Biochemist: How does an antibody grip a mostly helical surface where a patch of leucine and alanines lies among acidic and basic side chains? That is the problem posed by this CZB domain-containing protein from Oceanimonas.

The target sequence is: MRQVIQRNAAVAFLEAVKLDHAVWKSDIYQRIEQQQFEQPVSTHTECRLGKWYYEGRGARLYSHLSSYRNLEGGHKRVHEQGALALTAFAAGEVEEGLACLQAMEAASLDVTRQLEALGGEAIDAA

The starting Fv is: VH: EVQLVESGGGLVQPGGSLRLSCAASGYNFKYVPIHWVRQAPGKGLEWIGGIKPKNGETIFSPKFKGRFTISADTSKNTAYLQMNSLRAEDTAVYYCARAYLGYILSYWGQGTLVTVSS VL: DIQMTQSPSSLSASVGDRVTITCRASSSSRKIDVHWYQQKPGKAPKLLIYSDDWLLSGVPSRFSGSRSGTDFTLTISSLQPEDFATYYCQQSYEGVTFGQGTKVEIK

Modelled complex:
């Protein structure tokens, strides 16, 4: 009973993180469409996944897993390229902004793959 | 085409003051932070500080706080570095650079030379 | 205040050599980001790599960056004549701090 509850809670957290980043990316696109560039977006260390990764249960429980370690680069890129896209569009640099959005989406796909792999490894390790 | 052009450098006596300008063009100036970095002859890069042109918010290296101020005029697409109480060790090329993500200095001007000598 | 200790201060290498430049941060925070700049004589610095390992568009693929703990590395896999320059690392976690530079000379 306890292991099933812990496993389901871990899977639910990883799914919530995927949704958080979908919402975060949607905000990037909405800000570009509305030309609203004044407020910062969260960095990869400030979001729920980032806090879990650097300061929370992720660091304590899963830092030995390859999918956990592989997650950092792509996650950092999602946030950086999204923020760079906003900066580029704010500056009127549309081609650079579009390249940043493409890089953000590619990194987002990698993050999703690593979160799925982590879900499997975390369940097995528990 | 993005351009950053520094101006206002020259020869100044110790204790004097000088204002440098960084004229920006080819992008929407008010949304992109501008930083000042200097390089003494034959030496490395030294960060002075930066400004967000839209709201005037500044940040400084502790070394320069009090002697140097940074401002921006969004109507002229220009950032300024006001340097007071200049000393011989302030002799350097002064660069402006625009930054993405606050501190990634993605594009630099060509610099303006300030020489402090009696 | 985060200090960046860059090594070596200078090096000489031949065209085709693999060149490695290291910066060490005075803090072990994993939140430290390092950016790499190339400066040719008489010119302004030019950004090559940001956020440890992200190669700027238009920068040749022979340049790469990496990190291990507090050590940050710029690698040129096959040195070219146009790579003669001074290289600087820069942290941006708290303010801006540059390393002292590494001068790369072509034999």
């Amino acid at each position: 009973m306890r292991q099933v509850i812990q496993r389901n809670a871990a899977v639910a957290f990883l799914e919530a993180v995927k949704l958080d980043h979908a919402v975060w990316k949607s905000d990037i696109y909405q800000r570009i469409e509305q030309q609203q560039f004044e407020q910062p977006v969260s960095t990869h260390t400030e979001c729920r996944l980032g806090k879990w990764y650097y300061e929370g249960r992720g660091a304590r429980l899963y830092s030995h897993l390859s999918s956990y370690r592989n997650l950092e680069g792509g996650h950092k890129r999602v946030h950086e390229q999204g923020a760079l896209a906003l900066t580029a569009f704010a500056a009127g640099e549309v081609e650079e902004g579009l390249a940043c959005l493409q890089a953000m989406e590619a990194a987002s796909l990698d993050v999703t793959r690593q979160l799925e792999a982590l879900g499997g490894e975390a369940i097995d390790a528990a | 085409e993005v351009q950053l052009v520094e101006s206002g450098g020259g020869l100044v006596q110790p204790g004097g003051s000088l204002r440098l300008s960084c004229a920006a063009s080819g992008y929407n100036f008010k949304y992109v932070p501008i930083h000042w970095v200097r390089q003494a002859p034959g030496k490395g890069l030294e960060w002075i500080g930066g400004i967000k042109p839209k709201n005037g918010e500044t940040i400084f290296s502790p070394k320069f706080k009090g002697r140097f101020t940074i401002s921006a005029d969004t109507s002229k697409n220009t950032a300024y570095l006001q340097m007071n109480s200049l000393r011989a060790e302030d002799t350097a090329v002064y660069y402006c650079a625009r930054a993405y993500l606050g501190y990634i200095l993605s594009y630099w001007g060509q610099g303006t030379l300030v020489t402090v000598s009696s | 205040d985060i200090q960046m200790t860059q090594s070596p201060s200078s090096l000489s290498a031949s065209v085709g050599d693999r060149v490695t430049i290291t910066c060490r941060a005075s803090s072990s925070s994993r939140k430290i980001d390092v950016h790499w700049y190339q400066q040719k004589p008489g010119k302004a610095p030019k950004l090559l790599i940001y956020s440890d390992d992200w190669l700027l568009s238009g920068v040749p693929s022979r340049f790469s960056g990496s990190r291990s703990g507090t050590d940050f590395t710029l690698t040129i896999s096959s040195l070219q004549p146009e790579d003669f320059a001074t290289y600087y690392c820069q942290q941006s976690y708290e303010g801006v701090t540059f390393g002292q530079g590494t001068k790369v000379e072509i034999k």

Structural biologist: It has to cover the nonpolar patch while finding partners for the surrounding charges. Every structure and every gain, loss or tie here is computed rather than measured. Numbering is sequential along each chain, not by an antibody scheme. Antibody residues carry VH or VL, and unprefixed residues are the target's.

Biochemist: Call the best design so far the baseline. What does VH Y100H + VL D33K do to the starting one?

Structural biologist: It ranks far lower. VH Y100 in CDR-H3 lies against L84 and T87 and hydrogen-bonds to E93, while VL D33 in CDR-L1 pairs with K76. A lysine there might repel K76, but the edited Fv cannot be placed reliably, so the cause is uncertain.

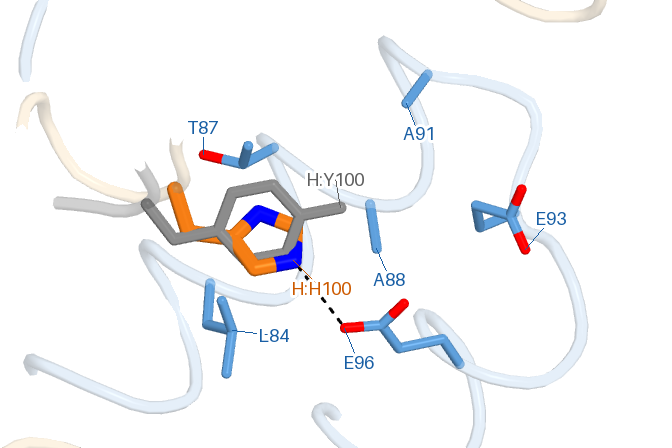
VH Y100H, with the old side chain gray, the new one orange, and target residues including L84, T87 and E93 blue. Dashes in these pictures mark polar contacts in a single prediction; the text follows the consensus of the predictions, so the two can differ.

Biochemist: And VH N28T, in CDR-H1?

Structural biologist: Predicted binding is essentially unchanged, so the baseline stays. Threonine trades a hydrogen bond to the A90 backbone for one to the A91 backbone. It retains the packing and backbone-to-backbone bond with A91, which may explain the tie.

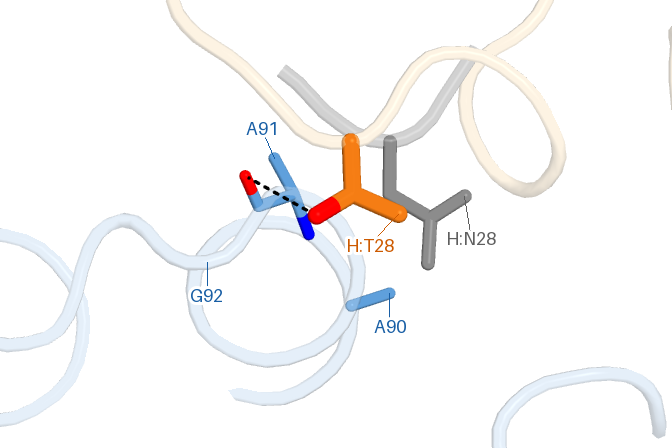
VH N28T beside target A90, A91 and G92.

Biochemist: What about VH Y100F + VL K31S?

Structural biologist: Predicted binding is weaker. Phenylalanine keeps L84 but loses T87, and has no hydroxyl to offer E93. In CDR-L1, the short serine only grazes T45, where lysine rested. Either edit could be responsible.

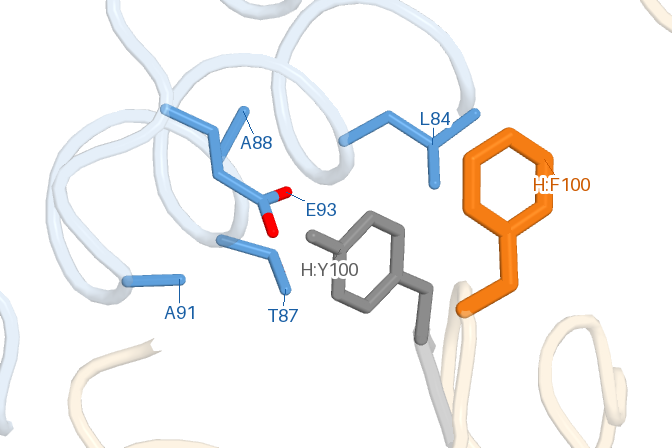
VH Y100F with target L84, T87 and E93.

Biochemist: How does VH Y100L fare?

Structural biologist: It ranks higher and becomes the baseline. Leucine stays against L84 while giving up T87 and the E93 hydrogen bond, and VL Y50 gains contact with E80. A branched aliphatic side chain may fit beside L84 better than a ring does.

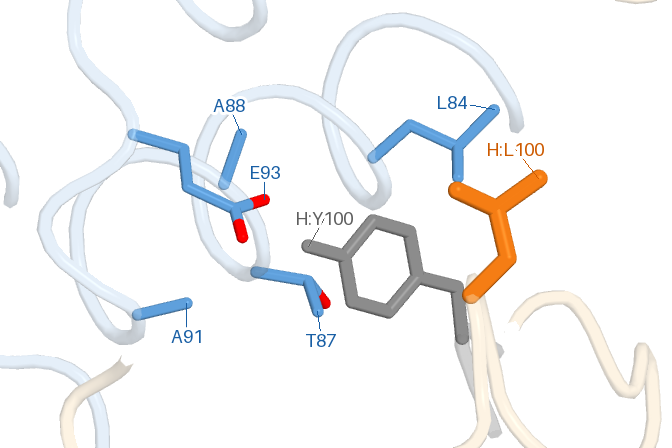
VH Y100L near target L84, T87 and E93.

Biochemist: What happens with VL K31I + VL V96L?

Structural biologist: Predicted binding is reduced. In this baseline, VL K31 touches T45 and Y54 and forms a salt bridge with E55, whereas isoleucine merely brushes T45. VL position 96, in CDR-L3, makes no consistent target contact with either side chain, though an indirect effect is possible.

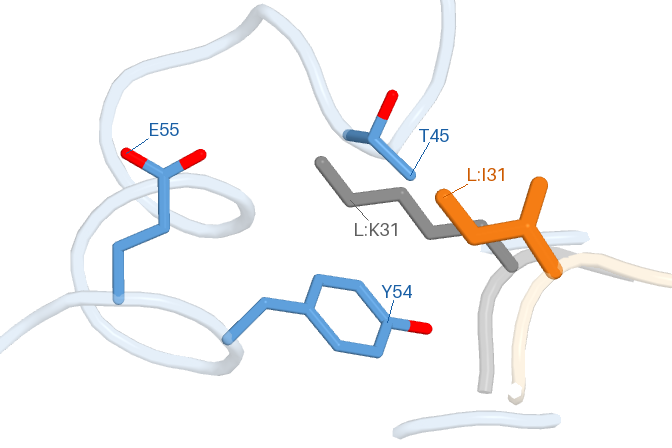
VL K31I with target T45, Y54 and E55.

Biochemist: And VL K31H?

Structural biologist: It ranks about level and is not kept. Histidine preserves the packing against T45 and Y54 without the E55 salt bridge, suggesting that covering this surface matters more than charge.

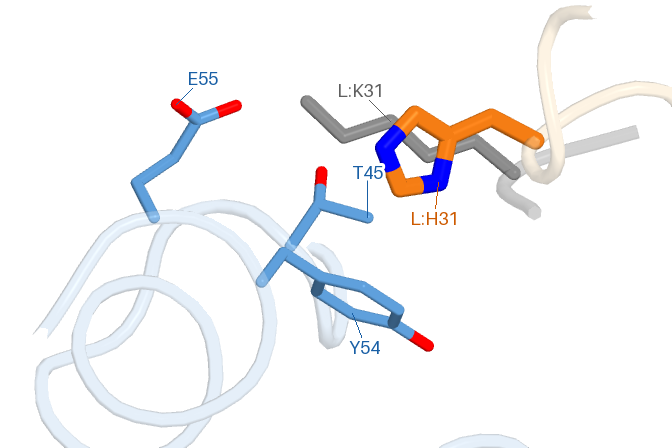
VL K31H beside target T45, Y54 and E55.

Biochemist: What does VH R98K do in CDR-H3?

Structural biologist: It is predicted to diminish binding sharply. Arginine forms a salt bridge with E93, which lysine scarcely reaches. Since both are positive, arginine's length and broad guanidinium group probably make the difference.

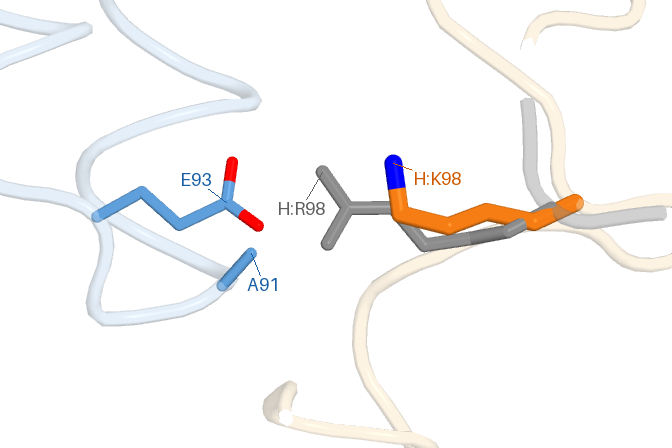
VH R98K with target A91 and E93.

Biochemist: How about VL R30Y, in CDR-L1?

Structural biologist: Predicted binding is improved, and the edit joins VH Y100L in the baseline. Arginine lies against Y53 and Y54, hydrogen-bonds to Y53 and pairs with E72. Tyrosine instead covers T45, Y54 and E55 and hydrogen-bonds to E55. A ring with a polar tip seems to suit this mixed surface. Elsewhere, VL S51 gains a backbone hydrogen bond with K76, while the VL K31 salt bridge and some CDR-L2 and framework packing disappear.

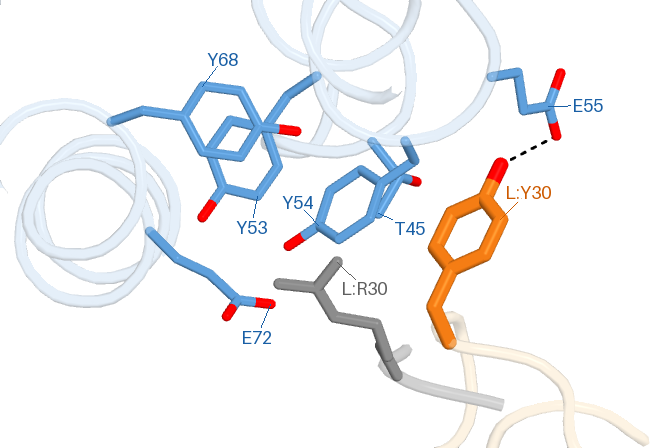
VL R30Y among target T45, Y53, Y54, E55 and E72.

Biochemist: What comes of VH N28T + VL Y30R?

Structural biologist: That design ranks worse. Threonine again holds A91, while arginine recovers E72 but surrenders tyrosine's contacts with T45 and E55. VH N28T alone was neutral earlier, so losing the tyrosine is the likelier cause.

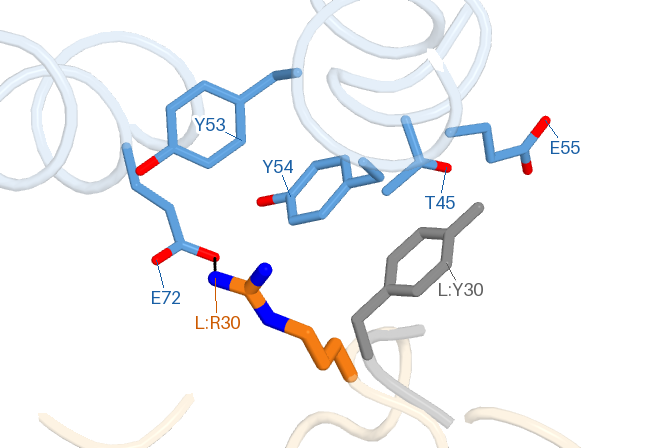
VL Y30R with target T45, Y54, E55 and E72.

Biochemist: And VH Y27R, in CDR-H1?

Structural biologist: Predicted binding is weaker. Tyrosine rests on A91, but arginine hardly meets it. VH N28 also loses its backbone bond to A91, and VH V32 its packing there, so the ring may position the whole loop.

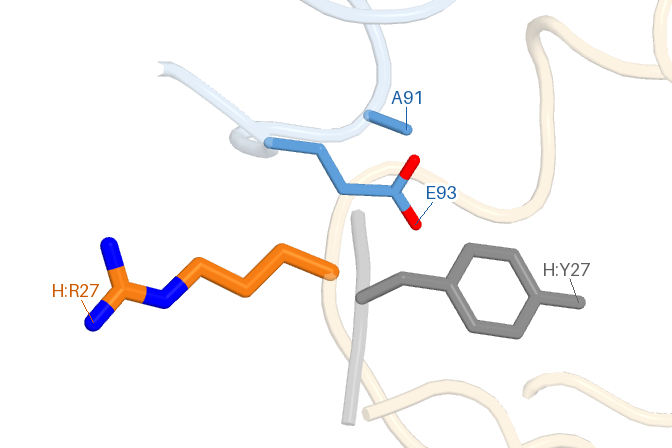
VH Y27R near target A91 and E93.

Biochemist: What about VL D33Y + VL W54Y?

Structural biologist: The pair ranks lower. VL Y33 hydrogen-bonds to H44 and lies against H44 and K76, removing a negative charge near E80 but also the K76 salt bridge. In CDR-L2, VL Y54 keeps tryptophan's R77 contact, bonds to that residue's backbone and exchanges Q81 for E80. The lost salt bridge may outweigh the new contacts, but neither edit is isolated.

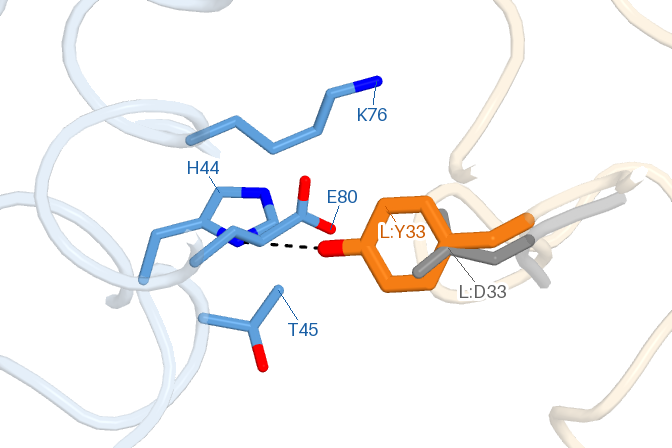
VL D33Y with target H44, K76 and E80.

Biochemist: How does VH R98Y compare?

Structural biologist: Predicted binding is reduced. Tyrosine only skims A91 and E93 and cannot replace the salt bridge. Like the lysine result, this points to a specific fit between arginine and E93.

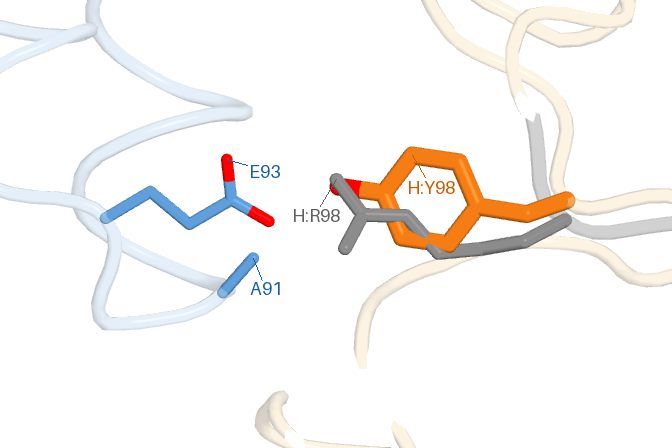
VH R98Y beside target A91 and E93.

Biochemist: And VH L100H + VL Y50K?

Structural biologist: Together they are predicted to diminish binding. Histidine still meets L84 but is more polar than leucine. The framework residue VL Y50 covers L84 and hydrogen-bonds to Q81, whereas lysine retains only a glancing L84 contact. Both edits plausibly give L84 less suitable neighbours.

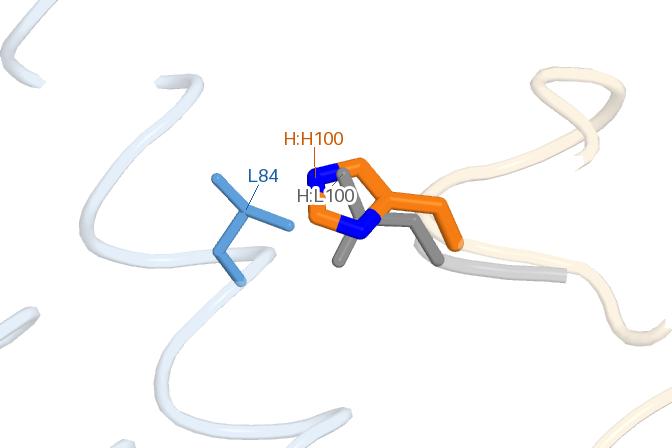
VH L100H with target L84.

Biochemist: What does VH V32L do in CDR-H1?

Structural biologist: It leaves predicted binding about unchanged, so valine stays. Leucine keeps A91 and also reaches T87, so the extra bulk appears tolerated without clear benefit.

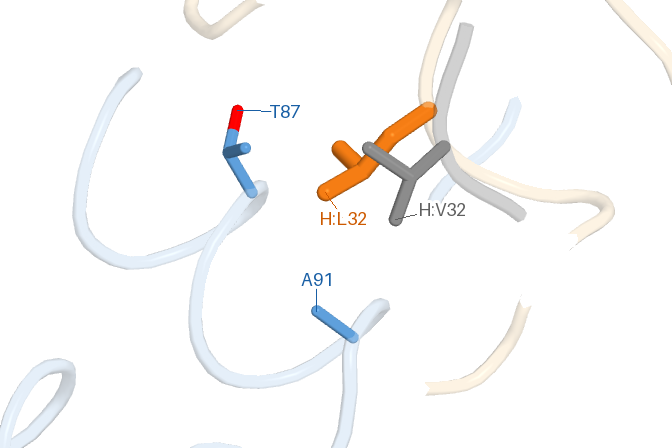
VH V32L near target T87 and A91.

Biochemist: What about VH N28I + VL W54Q?

Structural biologist: Predicted binding is stronger, and both edits enter the baseline. Isoleucine drops the A90 hydrogen bond, keeps the backbone bond with A91 and extends its packing to G92. Glutamine retains R77 but releases Q81. Meanwhile, VH Y31 gains E38 and VL Y50 regains E80, though VL S51 loses its K76 bond. Neither edit can take the credit alone.

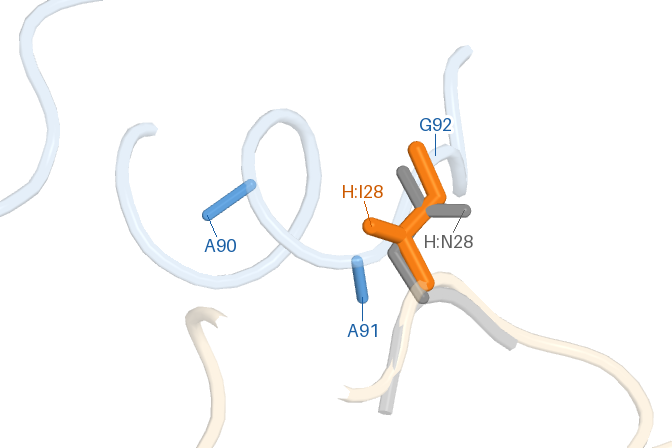
VH N28I beside target A90, A91 and G92.

Biochemist: And VH Y27M + VL S51V?

Structural biologist: That design ranks far worse. It removes the ring over A91 and the CDR-L2 serine that hydrogen-bonds to E80. Either loss could matter, but there is no dependable model of the new contacts.

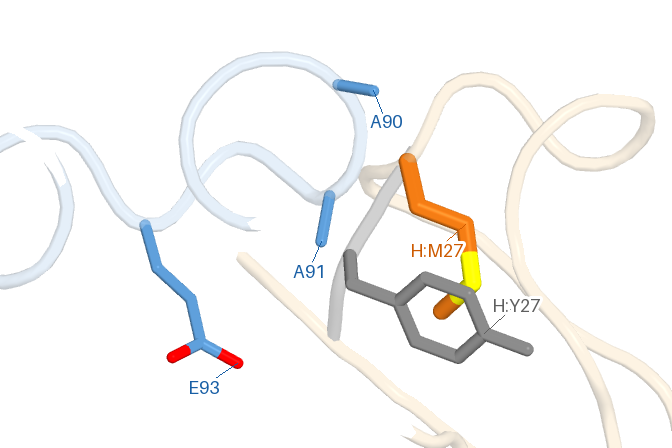
VH Y27M with target A90, A91 and E93.

Biochemist: Which design is best overall?

Structural biologist: The one carrying VH N28I + VH Y100L + VL R30Y + VL W54Q, which ranks far higher than the start and has a confidently predicted interface.

Its sequence is: VH: EVQLVESGGGLVQPGGSLRLSCAASGYIFKYVPIHWVRQAPGKGLEWIGGIKPKNGETIFSPKFKGRFTISADTSKNTAYLQMNSLRAEDTAVYYCARALLGYILSYWGQGTLVTVSS VL: DIQMTQSPSSLSASVGDRVTITCRASSSSYKIDVHWYQQKPGKAPKLLIYSDDQLLSGVPSRFSGSRSGTDFTLTISSLQPEDFATYYCQQSYEGVTFGQGTKVEIK

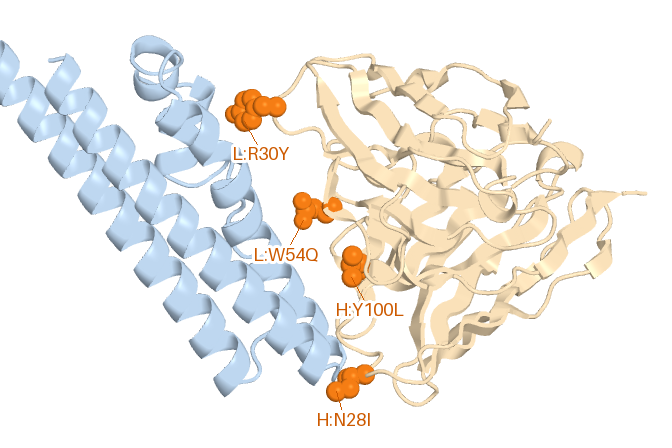
The whole final complex, with the target pale blue, the binder pale orange, and side chains that differ from the start as orange spheres.

Biochemist: So what does this target want from a binder?

Structural biologist: The predictions most clearly favor arginine at VH 98 for E93, leucine at VH 100 against L84, and tyrosines at VH 27 over A91 and VL 30 across T45, Y54 and E55. VH L101 and VL Y50 complete the cover around L84. VH 28 bonds to A91 through its backbone and accepts several side chains, with isoleucine favored in combination with glutamine at VL 54.

Around that core, the best model pairs VL D33 and VL D52 with K76, VL D53 with R77, VH K54 with E38, and VL S51 with E80, though no single edit tests these pairs. VL 31 seems to need enough reach to lie against T45. The predictions argue against replacing VH R98, even with lysine, giving up the VH Y27 ring, or bringing more polar side chains against L84.